# Shaping a minibinder to a BadM/Rrf2 family regulator

A tryptophan was the most distinctive residue of the site studied here, its broad indole ring set on a helix among leucines and valines, with charged side chains nearby. It belonged to the target, a BadM/Rrf2 family transcriptional regulator from Myxococcota.

Target sequence: MRLSTKTRYGVRAIFDIAYHGQDQPGVAAQAKDIARREDIPLRYLEQIFQDLKRAGLVESKRGPRGGYSLKRSAEEITLGDVVRALQGPIEEMFVVEDTAQNSSARPRRARQSASAGAAEGSAPATELGSRAITSRTVTVALWRELATHVSQWFDSVSISDLVLRGEELGLPRAGAGQPMYYI

The starting design was a helical minibinder of 67 residues: SSDSSSLSYKEMEYLSLAIMEMMPEQGLSSEARKKILKILSKAKKEKKWTKEMGLEVAEIFLNAEDQ

Computed backbone of the complex, before any changes:
């Protein structure tokens, strides 16, 4: 029912790429450097990057200047994009515990309900009988309404917004001659 | 970038409820939780959800374990 640790680390990783990579065009950020700066276990970060690549948010580069870079600009990547890539549909953050646990265990499963559930589930409740009556139907409708507002909030915050905030706070950049320990 | 400060009172109440449901009792520090509650109270009093409020709450959630 909350932002997962995986999602928080993913946002921090994408922030880190944007914040430090902007000072060195054409240089990708290495996972080991991101893991050290953000205090994320390297093996876990590499798993996160696999999911972010699958979602089209980052790309990997080979060679001596290889690593990870953003596939879209920091202005085009939102918190909502990262949440959906790593945790699945935002609606599933507010469902009953059994469904939410299943969704977080299978991020790719969000595709399964695209035609069968979402198309009919989002339609007006013109059902005769049980769906309009049951407390579960009312509870699901409430959670979808909350999730709509959370999605709007998360989609209003770009990675570029976080970069600007880091600049306002005076966060040092890698390779600027500053120690990396001040975060 | 976007300006979403024009939420209706009802939409702001739903967003506040959703944020309250997302706050882990044991995953946030007492200080972080108090700061979120202050931001929500200010948004409710002013009837306005600003970009900066959204940024501040998002930052608290992103850094909760490091506080």

Every structure and outcome below came from computation, and none from an experiment. Each candidate was made by mutating the best design so far and was then compared with it.

## Around the target's Trp153 and Leu146

In the starting model, the binder's helices 1 and 3 met the target's Trp153 and its nonpolar neighbors. Polar contacts reached the target's Arg8, Asp161 and Arg165.

The first candidate carried valine in place of Glu21 and glutamate in place of Val57, and it would seem that these left predicted affinity far lower. Glu21, in helix 1, had rested against the target's Phe94 and Trp143, and Val57, in helix 3, against Trp153. The variant could not be placed reliably on the target. A carboxylate pressed against the indole was a plausible cause, although the two mutations were not separated.

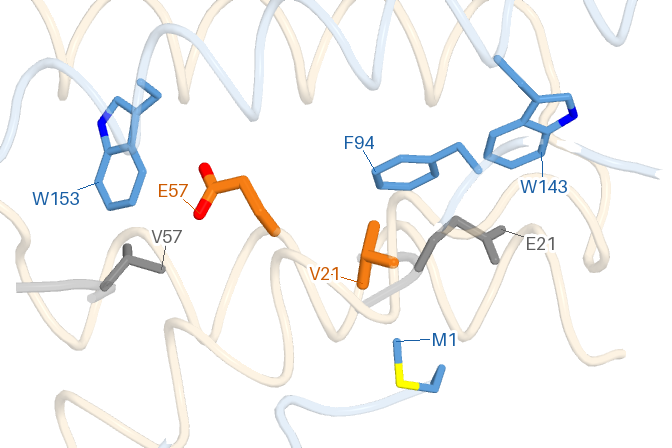
Valine in place of Glu21 and glutamate in place of Val57, with the target's Met1, Phe94, Trp143 and Trp153; old side chains are gray, new ones orange and target residues blue. The close-ups each come from a single predicted structure, whose polar contacts are dashed; the discussion ignores those that don't recur across predictions.

Versus the starting design, a candidate with proline in place of Lys44 and aspartate in place of Glu65 was predicted to bind much worse. Glu65, in the loop after helix 3, had hydrogen-bonded to the target's Thr5 and formed a salt bridge with Arg8, whereas Lys44 had no lasting contact. No dependable complex emerged. Aspartate kept the charge with less reach, but proline, which lacks a backbone amide hydrogen, may have done more harm by disrupting helix 2.

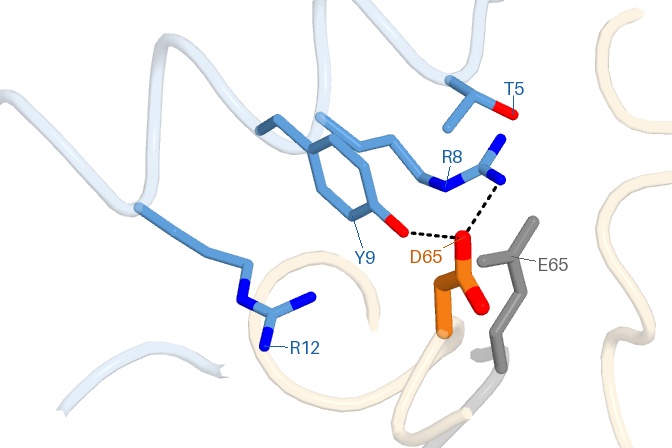
Aspartate in place of Glu65, with the target's Thr5, Arg8, Tyr9 and Arg12.

The binder bearing leucine in place of Glu11 and glutamate in place of Met22 greatly underperformed the starting design in the prediction. Both positions lay in helix 1, Glu11 against the target's His149 and Met22 among its Leu3, Met93, Phe94, Val150 and Phe154. The variant's position was uncertain. Burying a charge in so oily a pocket would be costly, though Leu11 could also have contributed.

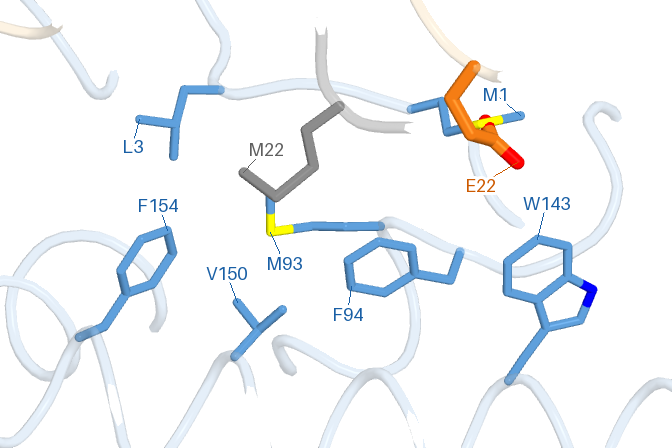
Glutamate in place of Met22, laid onto the earlier design's pose, with the target's Met1, Leu3, Met93, Phe94, Trp143, Val150 and Phe154.

Tryptophan in place of Ala18, together with isoleucine in place of Asp66, was computed to be unfavorable for binding. The methyl group of Ala18 had fitted against the target's Phe94 and Leu146, while Asp66, in the terminal loop, made no consistent contact. The variant had no well-defined binding mode, perhaps because an indole needed more room than position 18 offered.

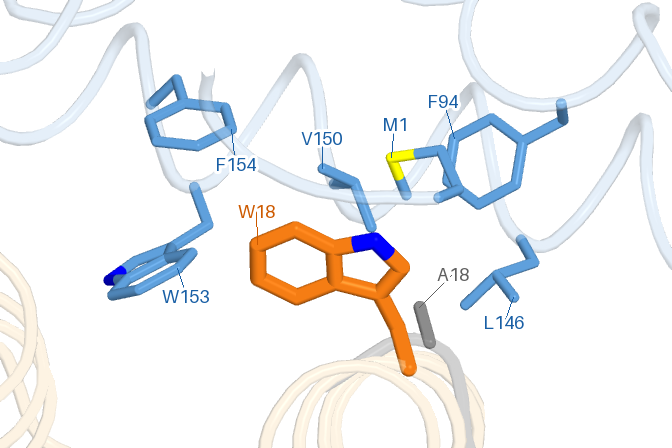
Tryptophan in place of Ala18, with the target's Met1, Phe94, Leu146, Val150, Trp153 and Phe154.

The variant with aspartate in place of Ala18 and lysine in place of Glu59 looked, as modelled, like a far worse binder than the starting design. It too lacked a reliable placement. Aspartate would have brought charge to the nonpolar contact with Phe94 and Leu146, and lysine would have replaced a salt bridge from helix 3 to the target's Arg165 with like charges. Either could have accounted for the loss.

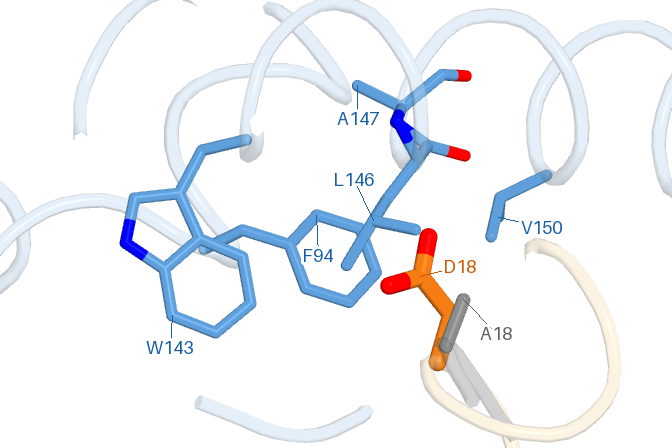
Aspartate in place of Ala18, laid onto the earlier design's pose, with the target's Phe94, Trp143, Leu146, Ala147 and Val150.

## Helix 3 and the surface around the target's Arg165

It would seem that lysine in place of Gly54 and serine in place of Glu65 left predicted affinity about where it was. Gly54 had offered a backbone hydrogen bond to the target's Trp153. Lysine instead lay along Trp153, Ser156 and Val157 and hydrogen-bonded to Ser156, while Ser65 only grazed the target's Arg8. The binder shifted, bringing its Leu62 against the target's Arg12 and its Glu11 near the like-charged Glu145, and helix 1 lost contacts with Glu145, Leu146 and Met93. Gains and losses may have cancelled, and the starting design was kept.

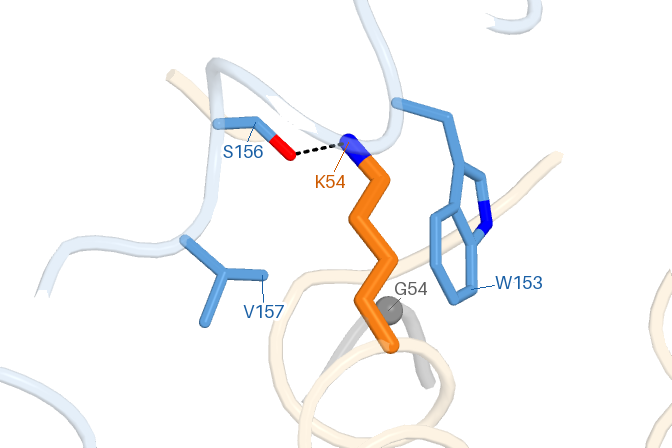
Lysine in place of Gly54, with the target's Trp153, Ser156 and Val157.

Versus the starting design, the candidate with tyrosine in place of Leu55 and glutamine in place of Leu62 was expected to bind far worse. Leu55 had touched the target's Val157, and Leu62 its Arg8 and Val11. No trustworthy arrangement was found for the variant. A bulky ring at one position or a polar amide at the other may have spoiled the fit of helix 3.

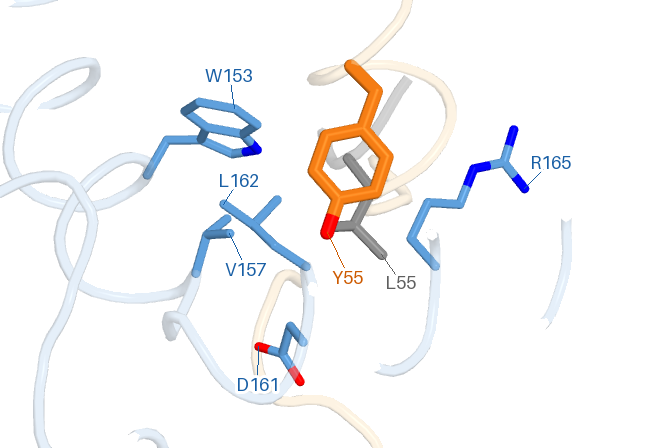
Tyrosine in place of Leu55, with the target's Trp153, Val157, Asp161, Leu162 and Arg165.

The binder bearing arginine in place of Glu52 outperformed the starting design in predicted binding. Glu52, in helix 3, had only brushed the target's Arg165. Arginine formed a salt bridge with the target's Glu168, which appeared to outweigh the like charge of Arg165 close by. Elsewhere, the binder's Leu62 gained contact with Leu162, and its Glu65 lost the salt bridge to Arg8. This candidate became the best design so far.

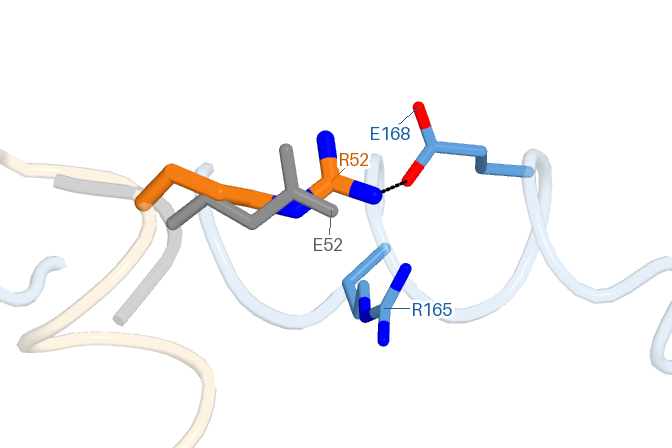
Arginine in place of Glu52, with the target's Arg165 and Glu168.

Lysine in place of the new Arg52 was predicted to be unfavorable for binding. It held no persistent contact, so the bridge to Glu168 disappeared, as did the contact between Leu62 and the target's Leu162. New backbone hydrogen bonds from the binder's Met23 and Glu25 to the target's Leu3, and a contact between Pro24 and the target's Arg8, did not compensate. Positive charge alone was apparently insufficient, and arginine's longer reach and forked guanidinium group probably mattered. Arg52 was retained.

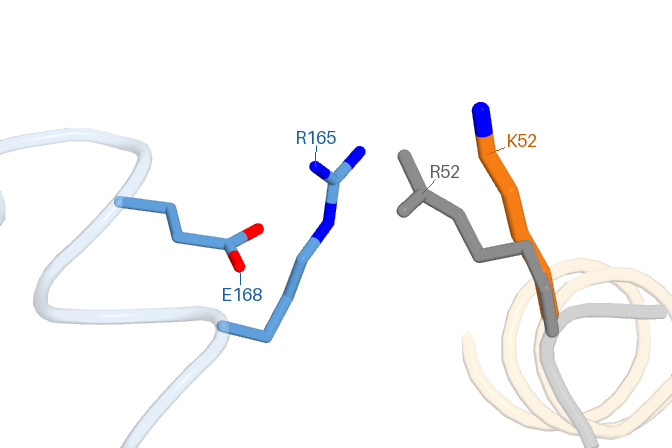
Lysine in place of Arg52, with the target's Arg165 and Glu168.

The variant with leucine in place of Glu11 and isoleucine in place of Leu55 looked like a much worse binder than the best design so far, by prediction. Glu11 had lain against the target's His149, and Leu55 now against Asp161 and Arg165. The variant could not be positioned with confidence, so contacts offered no explanation. Leu11 had by then appeared in two large losses, though never alone.

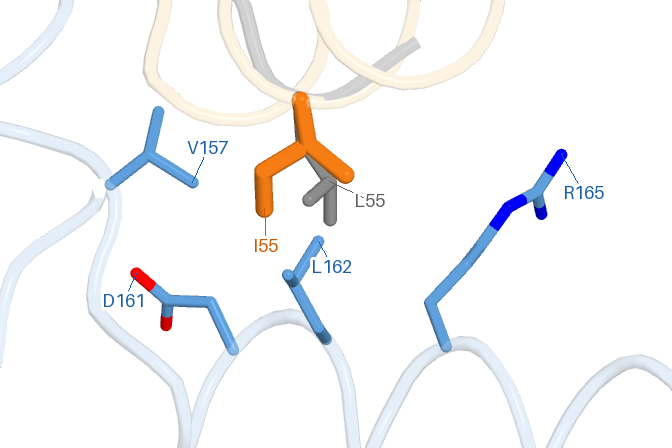
Isoleucine in place of Leu55, with the target's Val157, Asp161, Leu162 and Arg165.

It would seem that alanine in place of Glu21, paired with isoleucine in place of Leu55, left predicted affinity higher. Alanine gave up the contact of Glu21 with the target's Trp143, but removed a charge from beside that ring. Isoleucine kept Asp161 and Arg165 and added Val157. The binder's Met22 and Gln26 gained contacts with the target's Met1 and Leu3, respectively, while contacts with Leu142, Phe154 and Leu162 lapsed. Neither mutation could take sole credit, and both were carried forward. The tolerance of Ile55 here pointed to Leu11 as the likelier culprit in the preceding candidate.

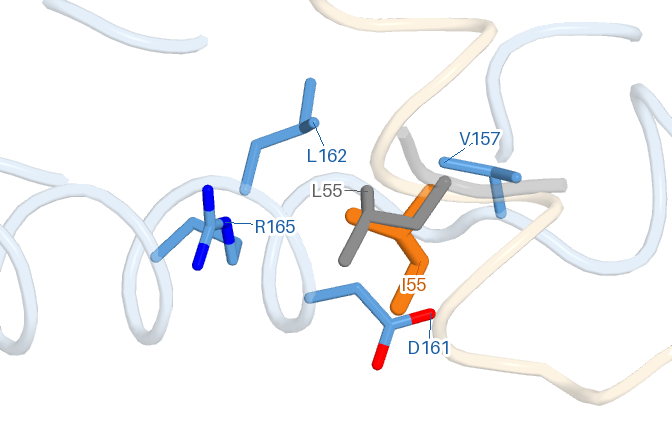
Isoleucine in place of Leu55, with the target's Val157, Asp161, Leu162 and Arg165.

## Helix 1, from the target's N-terminus to His149

Versus the best design so far, a candidate with tryptophan in place of Met22 and tyrosine in place of Asp66 was predicted to bind worse. Met22 had been touching the target's Met1 and Trp153. Tryptophan hydrogen-bonded to the Met1 backbone and reached Leu3, Met93, Phe94, Val150 and Phe154. Tyr66 lost the contact of Asp66 with the target's Thr5 and scarcely met Arg8, and the binder's Glu25 parted from the target's Arg2. The fuller pocket brought no net benefit, and the contacts did not reveal which mutation was responsible.

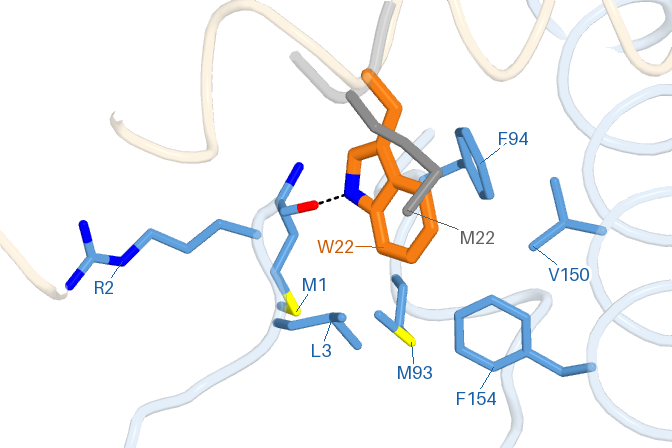
Tryptophan in place of Met22, with the target's Met1, Arg2, Leu3, Met93, Phe94, Val150 and Phe154.

The binder bearing methionine in place of Gln26 and aspartate in place of Ala58 was computed to underperform the best design so far by a wide margin. Gln26 had lain against the target's Arg2 and hydrogen-bonded to the backbone of Met1 and Leu3, while Ala58, in helix 3, sat against Trp153. No convincing complex was obtained. Methionine could not have replaced the amide's hydrogen bonds, and aspartate would have set a charge against the indole, so both were suspect.

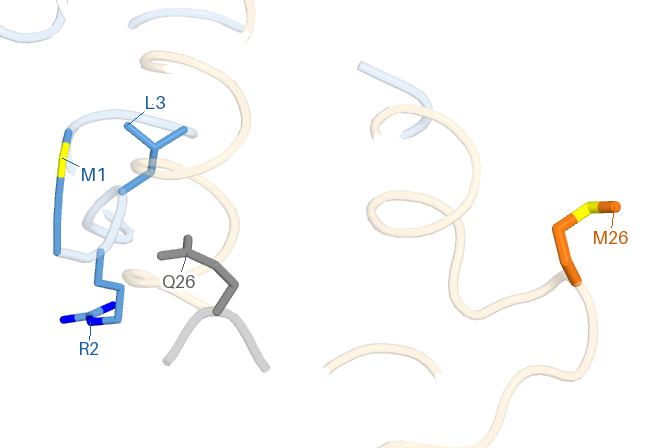
Methionine in place of Gln26, laid onto the earlier design's pose, with the target's Met1, Arg2 and Leu3.

Histidine in place of Leu15, combined with glutamate in place of Ile55, was strongly unfavorable for predicted binding. Leu15 had spanned the target's His149 and Trp153, and Ile55 had covered Val157, Asp161 and Arg165. The variant's placement was unresolved. Both mutations made a nonpolar contact polar, and Glu55 might also have been repelled by Asp161.

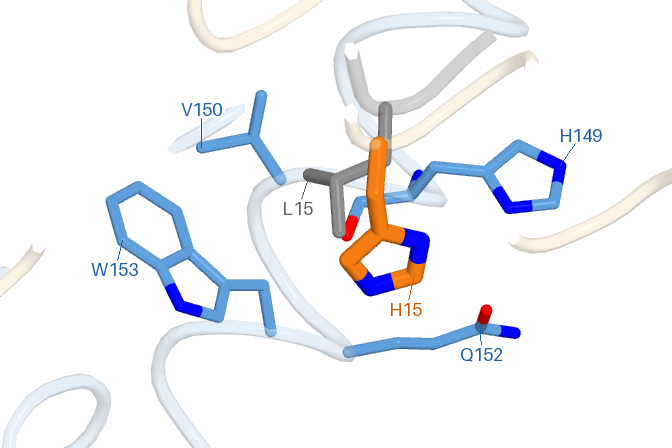
Histidine in place of Leu15, with the target's His149, Val150, Gln152 and Trp153.

The variant with glutamate in place of Tyr9 and leucine in place of Tyr14 looked like a better binder than the best design so far in the model. Position 9 had no stable target contact before or after, and Leu14 met the same target residues as the tyrosine had: Glu145, Leu146 and His149. The contacts therefore left the gain unexplained, although they showed that position 14 could do without an aromatic ring. Both mutations were kept.

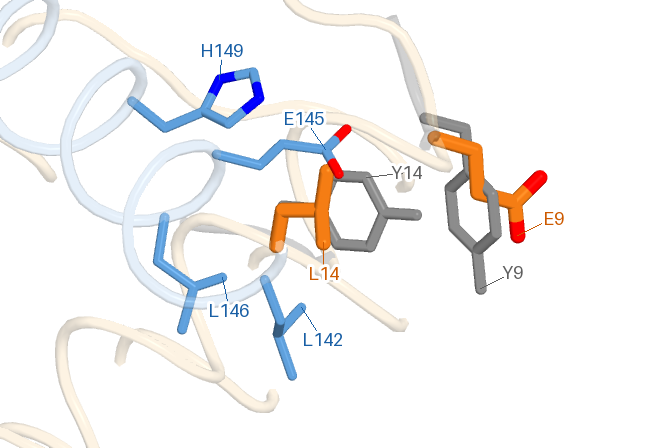
Leucine in place of Tyr14 and glutamate in place of Tyr9, with the target's Leu142, Glu145, Leu146 and His149.

## The interface as a whole

That candidate was the best overall, differing from the start by Glu9, Leu14, Ala21, Arg52 and Ile55. It was predicted to bind far better than the starting design, through a confidently modelled interface.

Final sequence: SSDSSSLSEKEMELLSLAIMAMMPEQGLSSEARKKILKILSKAKKEKKWTKRMGIEVAEIFLNAEDQ

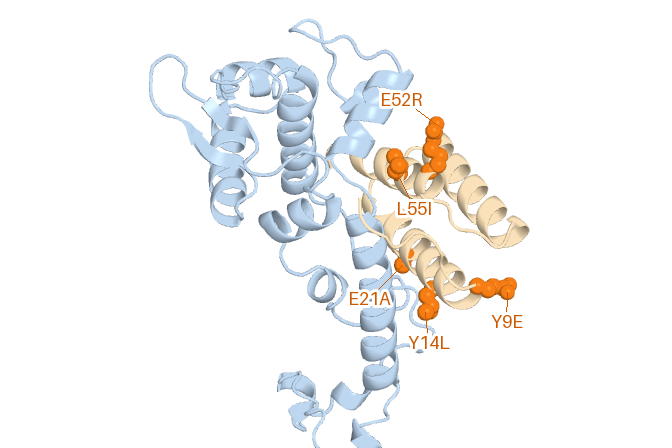
The final complex, with the target in pale blue, the binder in pale orange and the side chains that differ from the start as orange spheres.

The predictions favored a nonpolar collar around the target's Trp153, supplied by the binder's Leu15, Ile19, Met22, Val57, Ala58 and Phe61. Beside it, they favored small side chains at binder positions 18 and 21, facing Leu146 and Trp143, and aliphatic ones at 14, 55 and 62, facing Leu146, Val157 and Val11, respectively.

At the edges, the favored design paired its Lys51 with the target's Asp161, Glu59 with Arg165, and Asp66 with Arg8, while its Gln26 hydrogen-bonded to the backbone of Leu3. The clearest preference, and the only one isolated by single mutations, was for arginine at position 52, reaching the target's Glu168.

The remaining cautions came from paired mutations and were less certain. The predictions argued against acidic side chains at binder positions 18, 22, 55, 57 and 58, polar replacements for Leu15 and Leu62, large rings at 18, 22 and 55, leucine at 11 and proline within helix 2. Overall, they favored a closely fitting nonpolar center, with charge kept to the rim where it could reach a partner.